# Fitting a minibinder to a strand-and-loop surface of CueO

This site on the bacterial blue copper oxidase CueO poses a problem of mixed chemistry. Small valine and threonine side chains lie among arginines, aspartates and exposed backbone groups. A binder has to cover the nonpolar carbon while leaving the polar groups with either a partner or access to water.

Target sequence: MPALPVARRRTLTLTGDISGASGAGVRFFIDGKLFDADRIDTEVEAGTVEEWRFVNVTDVFQHPMHIHVNPFQVIDVKGIPPGDTTWQTDPDIWWDTFRVPPNGEFTLRTYFRPDAPGKTVYHCHILPHEDNGMMGNLLINPPPGTPGNPSRAGGAAR

Starting minibinder, 72 residues: QEVTAYTDKPDQVVARYKGRNYLIQFNADELSVDKPEKTFIASNSSGRVKATVRLLSGPDELGWYKYRVKFQ

Computed backbone of the complex, before any changes:
């Protein structure tokens, strides 16, 4: 992890509707939204460190959240089921996928590498959850102060 | 019964109550410095409970709103 200050903190909330009450069948949401190929859900600056907190509001499912392009370290995990020894919580480990416990959360730190700007995705790595909406578009802007960056750094991007 | 919760989202917050996460959704203009407190429905897949949400501060330079959440 580069020795940079955290530029932004984000919460991404995971919910599901398996009852069909919404009229759309089984659906899985990030921040109350289904995946939309034409919507940018999270916009970040390359060359920055961010903290992302994945919060799982579902009782039954764990969600292995996968982030493309940049690996991450997990700095906090809450809600590990009592007695479950399969969770690795060493903050020095680099992941591309990490499980959010049922009714739990984890916080990651990641560095958006300056040489990898562009549009990518994050999603639950359980294929039925991904296929039924649990994916978001991530736009990685070129580094602040360079061509193609939207001219505002820190706090302004969502 | 009362917790501090944080988010960067202007229209929702999650707070933990009795070992479970609850989502509280609202319109972005329902809580402000001038009207910082309102009661909402907090929900998860198992149920619903009323929760009073108070905007304490934010957003900070890192994007974080700070809320106090009191479950009924």
């Amino acid at each position: 992890m580069p020795a940079l200050p955290v530029a932004r903190r984000r919460t991404l909330t995971l919910t599901g509707d398996i009852s069909g009450a919404s009229g759309a069948g089984v659906r899985f949401f990030i921040d109350g939204k289904l995946f939309d190929a034409d919507r940018i859900d999270t916009e970040v600056e390359a060359g920055t460190v961010e903290e992302w907190r994945f919060v799982n509001v579902t009782d039954v499912f764990q969600h292995p959240m996968h982030i493309h392009v940049n690996p991450f370290q997990v700095i906090d995990v809450k809600g590990i089921p009592p007695g479950d020894t399969t969770w690795q919580t060493d903050p020095d480990i680099w992941w591309d996928t990490f499980r959010v416990p049922p009714n739990g959360e984890f916080t990651l730190r990641t560095y958006f590498r300056p040489d990898a700007p562009g549009k990518t995705v994050y999603h639950c790595h359980i294929l039925p959850h991904e296929d039924n909406g649990m994916m978001g578009n991530l736009l990685i802007n070129p580094p602040p102060g360079t061509p193609g960056n939207p001219s505002r750094a820190g706090g302004a991007a969502r | 019964q009362e917790v501090t919760a944080y988010t960067d989202k202007p229209d929702q917050v999650v707070a933990r109550y009795k070992g479970r996460n609850y989502l509280i959704q609202f319109n972005a203009d329902e809580l402000s410095v001038d009207k910082p407190e309102k009661t909402f429905i907090a929900s998860n897949s198992s149920g619903r409970v009323k929760a009073t949400v108070r905007l304490l501060s934010g957003p900070d330079e890192l994007g974080w709103y700070k809320y106090r959440v009191k479950f009924q």

All structures and binding effects here are computed, and none has been measured. Each mutant is made from, and compared with, the template, meaning the best design so far.

## The binder's loops

K9Y makes predicted binding far weaker. Binder K9 forms a salt bridge with target D31, rests against it and donates a hydrogen bond to the backbone of target T11. With tyrosine, the binder cannot be placed reliably on the target. A rigid, neutral ring probably cannot stand in for a flexible chain tipped with a positive charge.

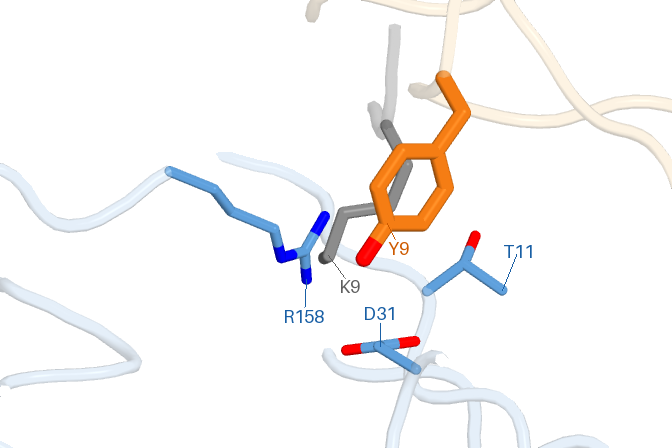
K9Y near target T11, D31 and R158, with the old side chain in gray, the new one in orange and target residues in blue. Each close-up shows one of several predicted models, with close polar atoms joined by dashes; only those that persist from model to model count as bonds in the text.

D8R is also predicted to be severely damaging. Binder D8 pairs with the charge of target R8, lies against target R10 and hydrogen-bonds to the backbone of target T11. The mutant has no dependable binding geometry, plausibly because a positive charge beside these arginines turns attraction into repulsion.

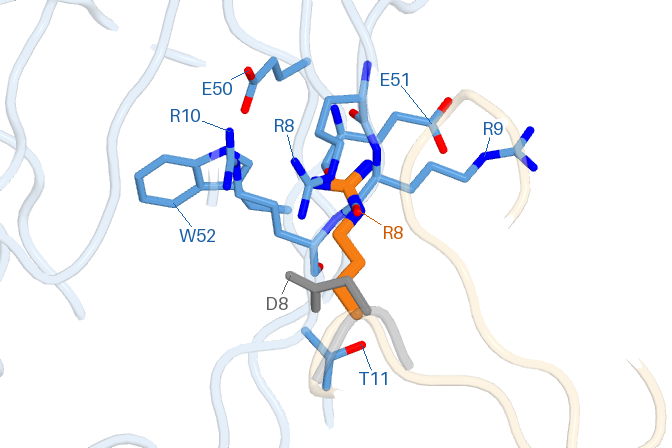
D8R laid onto the earlier design's pose, with target residues including R8, R9, R10 and T11.

E61D/L62Y is a poorer predicted binder. Binder position 61 only grazes target A7 with either acid. Binder L62 sits against target A7 and R9, whereas tyrosine contacts V6 and R9. It keeps the main-chain hydrogen bond with target R9 and adds one from its backbone to target R8. These contacts do not explain the decline, and neither mutation can be singled out.

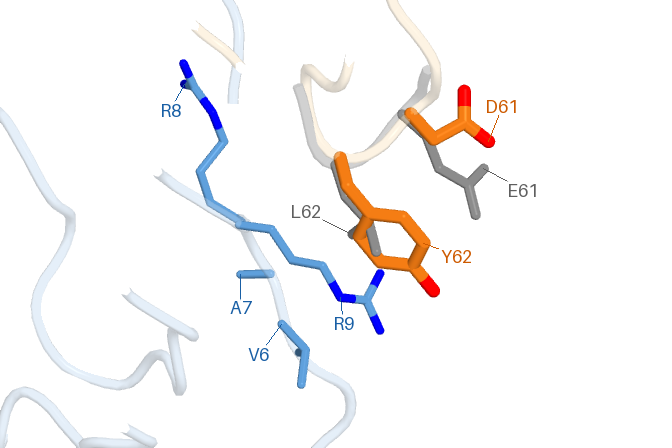
E61D/L62Y beside target V6, A7, R8 and R9.

S46A leaves predicted binding about the same. The hydroxyl of binder S46 hydrogen-bonds to target D59, which alanine merely brushes. That bond seems dispensable, perhaps because binder S45 also engages D59 and water can satisfy an exposed carboxylate. The template keeps its serine.

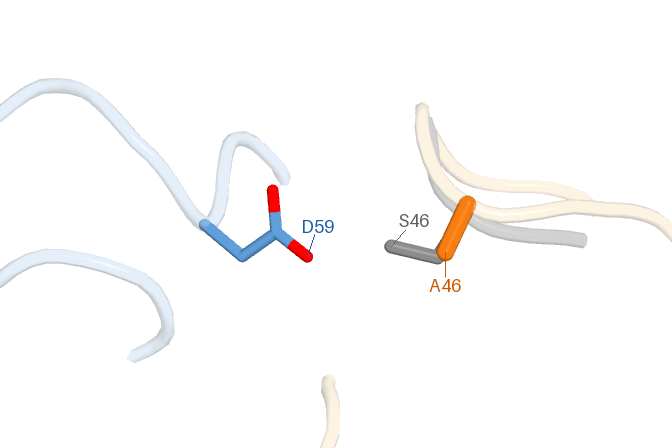
S46A beside target D59.

## The binder's sheet and the target's valines

R16Y is predicted to diminish binding. From the binder's second strand, R16 donates a hydrogen bond to the backbone of target N103, and tyrosine makes only marginal contact there. Arginine's reach and flexibility probably suit this backbone partner better than a stiff ring does.

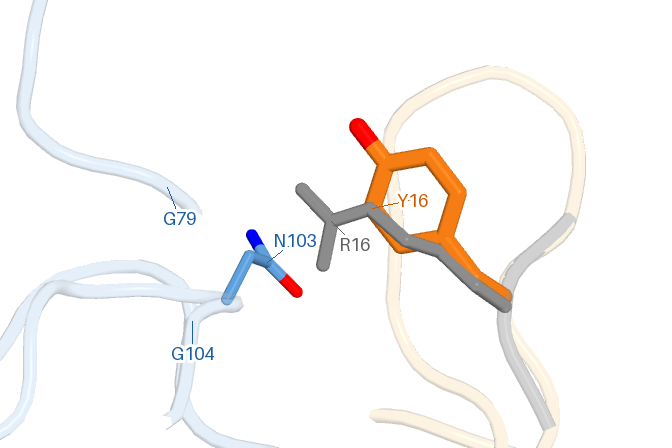
R16Y near target G79, N103 and G104.

With Y6L/P10W, the modelled interface deteriorates. Binder position 6, on the first strand, keeps its backbone hydrogen bond to target R53, and loop position 10 has no persistent partner before or after. Elsewhere, binder L23 loses contact with target V57. The effect may be indirect, for example through a loop no longer stiffened by proline, but the mutations cannot be separated.

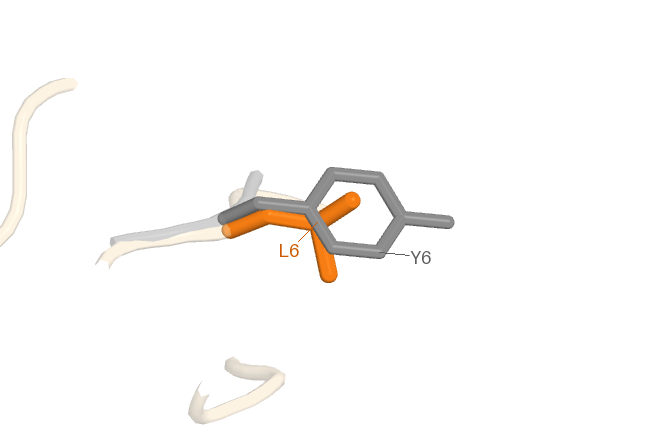
Y6L, with no target residue close enough to be drawn.

N21L is predicted to boost binding. On the binder's third strand, N21 touches target V57 and hydrogen-bonds to the backbones of target N56, N103 and G104. Leucine gives up those side-chain bonds and settles against V57, N103 and G104, while its own backbone stays bonded to N103. Nearby, binder R20 shifts from target N103 to D59, and binder L23 from target V57 to T15.

An amide must shed water to make its bonds, so its net contribution can be small. Burying a branched hydrocarbon beside a valine probably gains more. N21L is carried into the template.

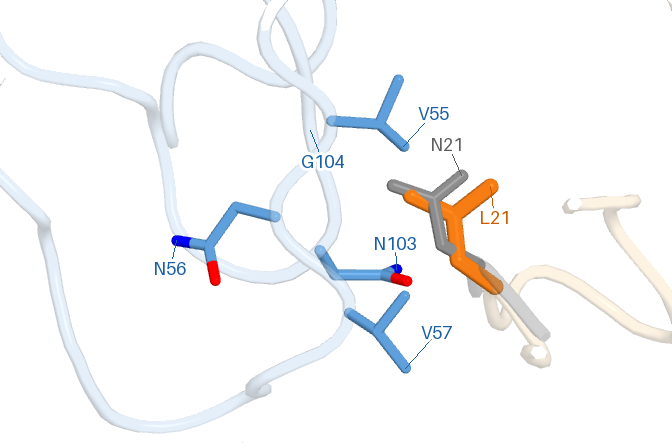
N21L among target V55, N56, V57, N103 and G104.

Predicted binding is much weaker for V14M/W64Y. On the second strand, binder V14 covers target T13, V55 and V57, and methionine exchanges V57 for T11. In the binder loop, W64 lies against target R9, R10 and T11, while tyrosine keeps the arginine contacts and hydrogen-bonds to T11. Binder Q12 also gains a bond to target T13, and binder L21 reaches target V55. These gains leave the large loss unexplained. Crowding by the longer methionine is possible, though neither mutation is tested alone.

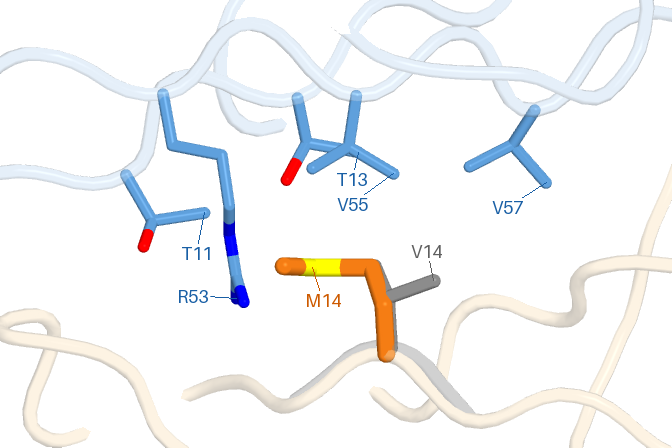
V14M with target T11, T13, R53, V55 and V57.

L21M gives a poorer predicted binder than the leucine template. Methionine retains the backbone bond to target N103 and the contacts with V57 and N103, but trades target G104 for V55. Binder V14 also loses touch with target V57. Hydrophobicity alone is apparently insufficient here, and leucine's compact branching may fit better than a flexible, unbranched chain.

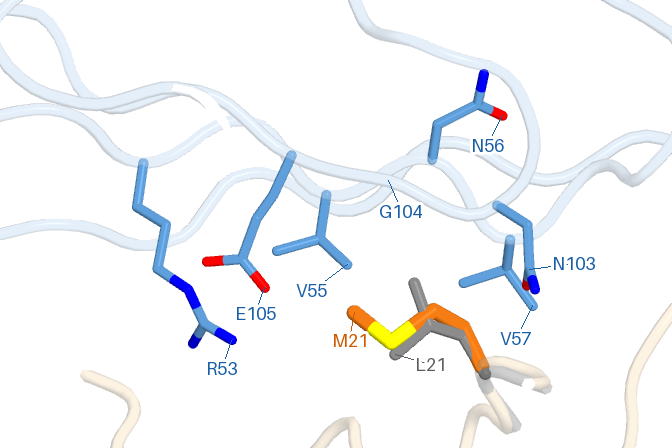
L21M with target residues including V55, V57, N103 and G104.

Y6F is predicted to be tolerated, with essentially no change in binding. The bond to target R53 comes from the binder's backbone and survives removal of the hydroxyl, which suggests that this group contributes little. The template retains Y6.

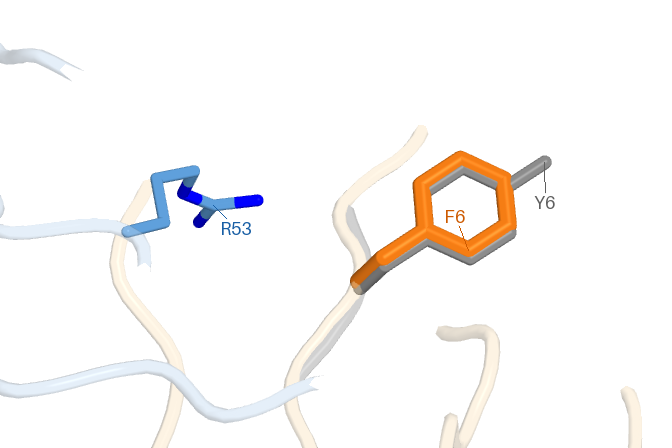
Y6F beside target R53.

The modelled interface deteriorates with L21N/L62K. Binder N21 recovers its bonds to the backbones of target N56, N103 and G104, and binder R20 returns from target D59 to N103. Binder K62 only skims target A7, losing leucine's close contacts and its main-chain bond with target R9. Binder D8 loses its salt bridge to target R8, although it gains a bond to target T11.

The reversal at binder position 21 undoes an earlier predicted gain and probably accounts for some of the loss. Lysine may also be unwelcome near the target's arginines, but its share is unknown.

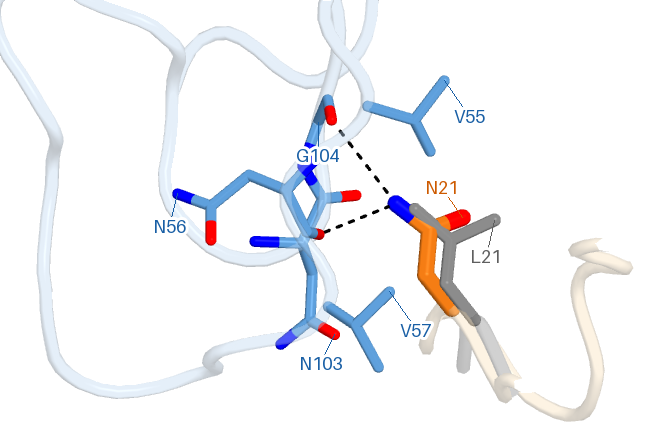
L21N among target V55, N56, V57, N103 and G104.

## The binder's fourth strand

N44V is predicted to diminish binding sharply. Binder N44 hardly reaches target V57, whereas valine makes firm contact with it. Binder K9 gains close contact with target D31, but binder R20 loses its contact with target D59. The size of the loss is not evident from these changes. Valine might disturb the adjoining binder loop, which presents S45 and S46 to D59.

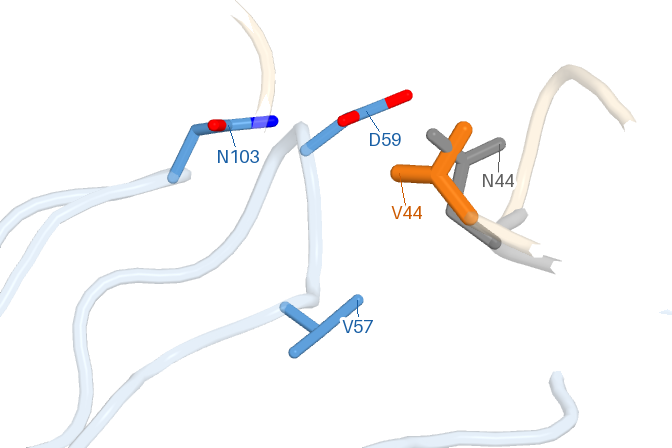
N44V near target V57, D59 and N103.

S43W, one position earlier, is a far poorer predicted binder. Binder S43 makes only glancing contact with target V57, and even tryptophan just brushes target T15, G16 and V57. The contacts offer no clear cause, though the large ring may be hard to accommodate where there is no pocket for it.

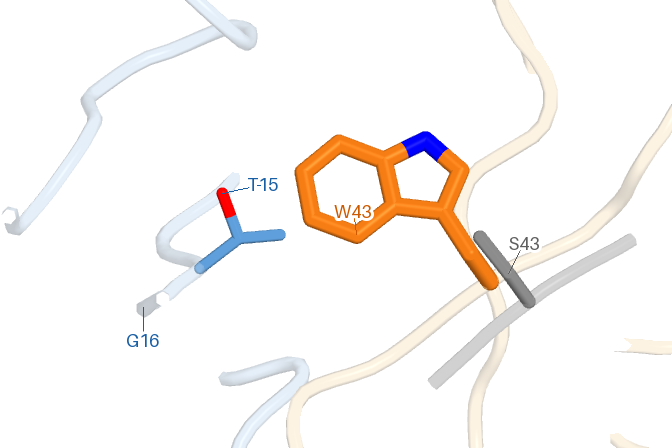
S43W near target T15 and G16.

## Across the sheet and its flanking loops

With K9A, predicted binding is much weaker. Alanine has no lasting contact with the target, so the salt bridge to target D31 and the bond to the backbone of target T11 disappear. Binder Q12 also loses its bond to the D31 backbone, and a new salt bridge from binder D8 to target R158 does not compensate. Since both a large and a small neutral replacement fare badly, lysine's charge and reach are probably what matter.

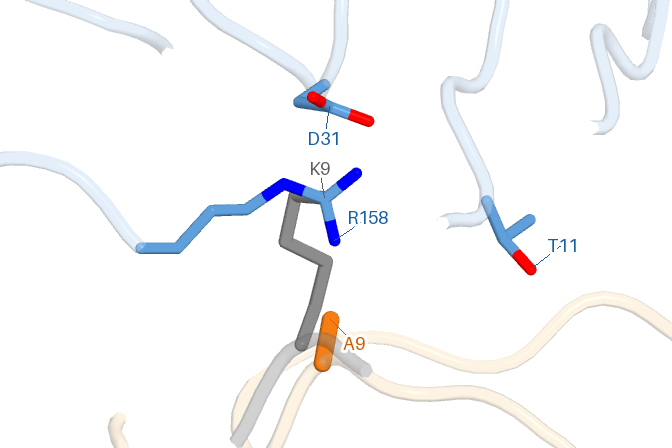
K9A with target T11, D31 and R158.

V14A/W64A is predicted to be advantageous. Binder A14 keeps only light contact with target T13 and V55, and binder A64 gives up tryptophan's contacts with target R9, R10 and T11. In exchange, binder L21 extends onto target V55 and binder L23 onto target T13.

Removing bulk may let the leucines seat more fully, which would fit the poor showing of V14M/W64Y. That mutant also brings binder L21 to target V55, however, so this contact alone is not the explanation. Neither alanine can be credited separately, and both join N21L in the template.

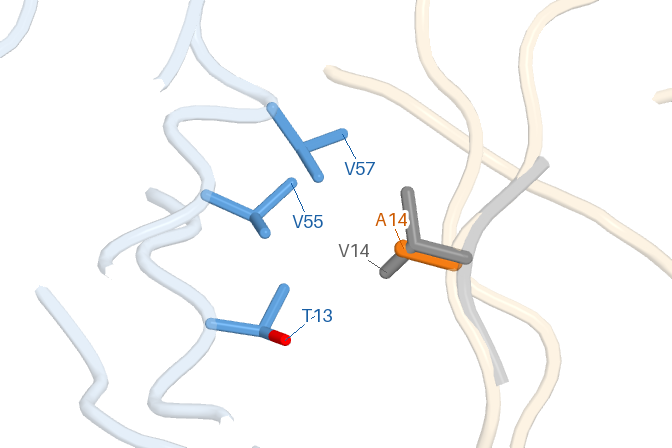
V14A facing target T13, V55 and V57.

Y22F/S46N is predicted to be highly damaging. In the template, binder Y22 on the third strand is at the edge of contact with target V57, and binder S46 hydrogen-bonds to target D59. The mutant yields no trustworthy placement, so its new contacts are unknown. Given the tolerance of S46A, losing the serine bond is unlikely to be the whole cause. Asparagine's extra bulk or the missing tyrosine hydroxyl could contribute.

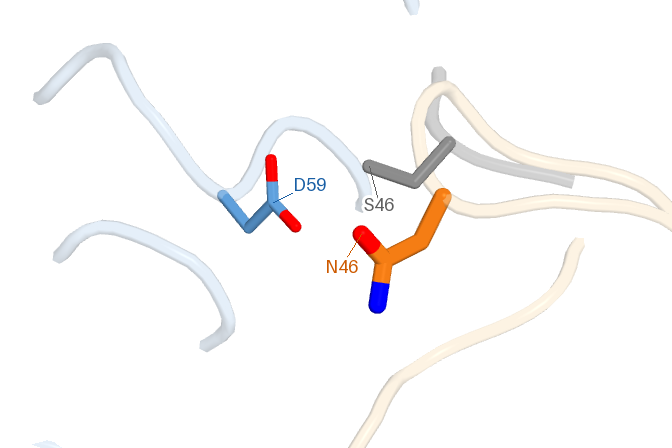
S46N laid onto the earlier design's pose, beside target D59.

## The whole interface

The best design overall is N21L/V14A/W64A. It is a far better predicted binder than the starting design, and its interface is modelled with confidence.

Final sequence: QEVTAYTDKPDQVAARYKGRLYLIQFNADELSVDKPEKTFIASNSSGRVKATVRLLSGPDELGAYKYRVKFQ

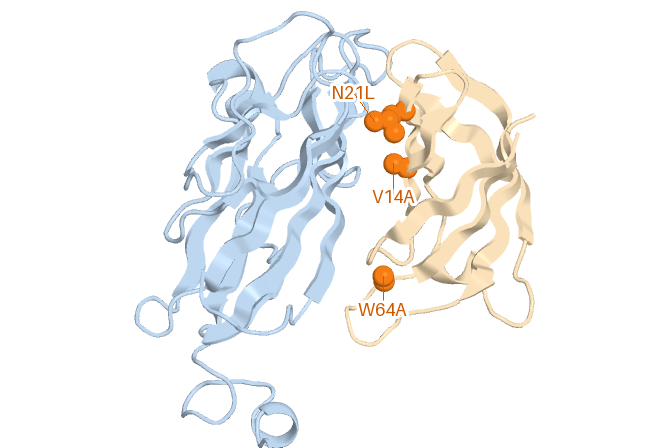
The final complex, with the target in pale blue, the binder in pale orange and the side chains that differ from the start as orange spheres.

The predictions favor a compact nonpolar patch flanked by matched charges. Binder position 21 does better with leucine than with asparagine or methionine, covering target V55, V57, N103 and G104, while binder L23 covers target T13 and T15. Small side chains at binder positions 14 and 64 are favored as a pair.

Around this patch, the models prefer aspartate at binder position 8 for target R8, lysine at 9 for target D31 and arginine at 16 for the backbone of target N103. Binder L62 lies along target A7, R8 and R9 and adds backbone hydrogen bonds, although its replacements are tested only alongside other mutations. Binder Q12 also engages target D31, and binder R20, S45 and S46 meet target D59. The hydroxyls of binder Y6 and S46 each appear optional.

The predictions argue against reversing the charge at binder position 8, removing it at 9, or placing tyrosine at 16, tryptophan at 43 or valine at 44. They favor keeping the charged anchors and giving the leucines room over adding bulk to gain contacts.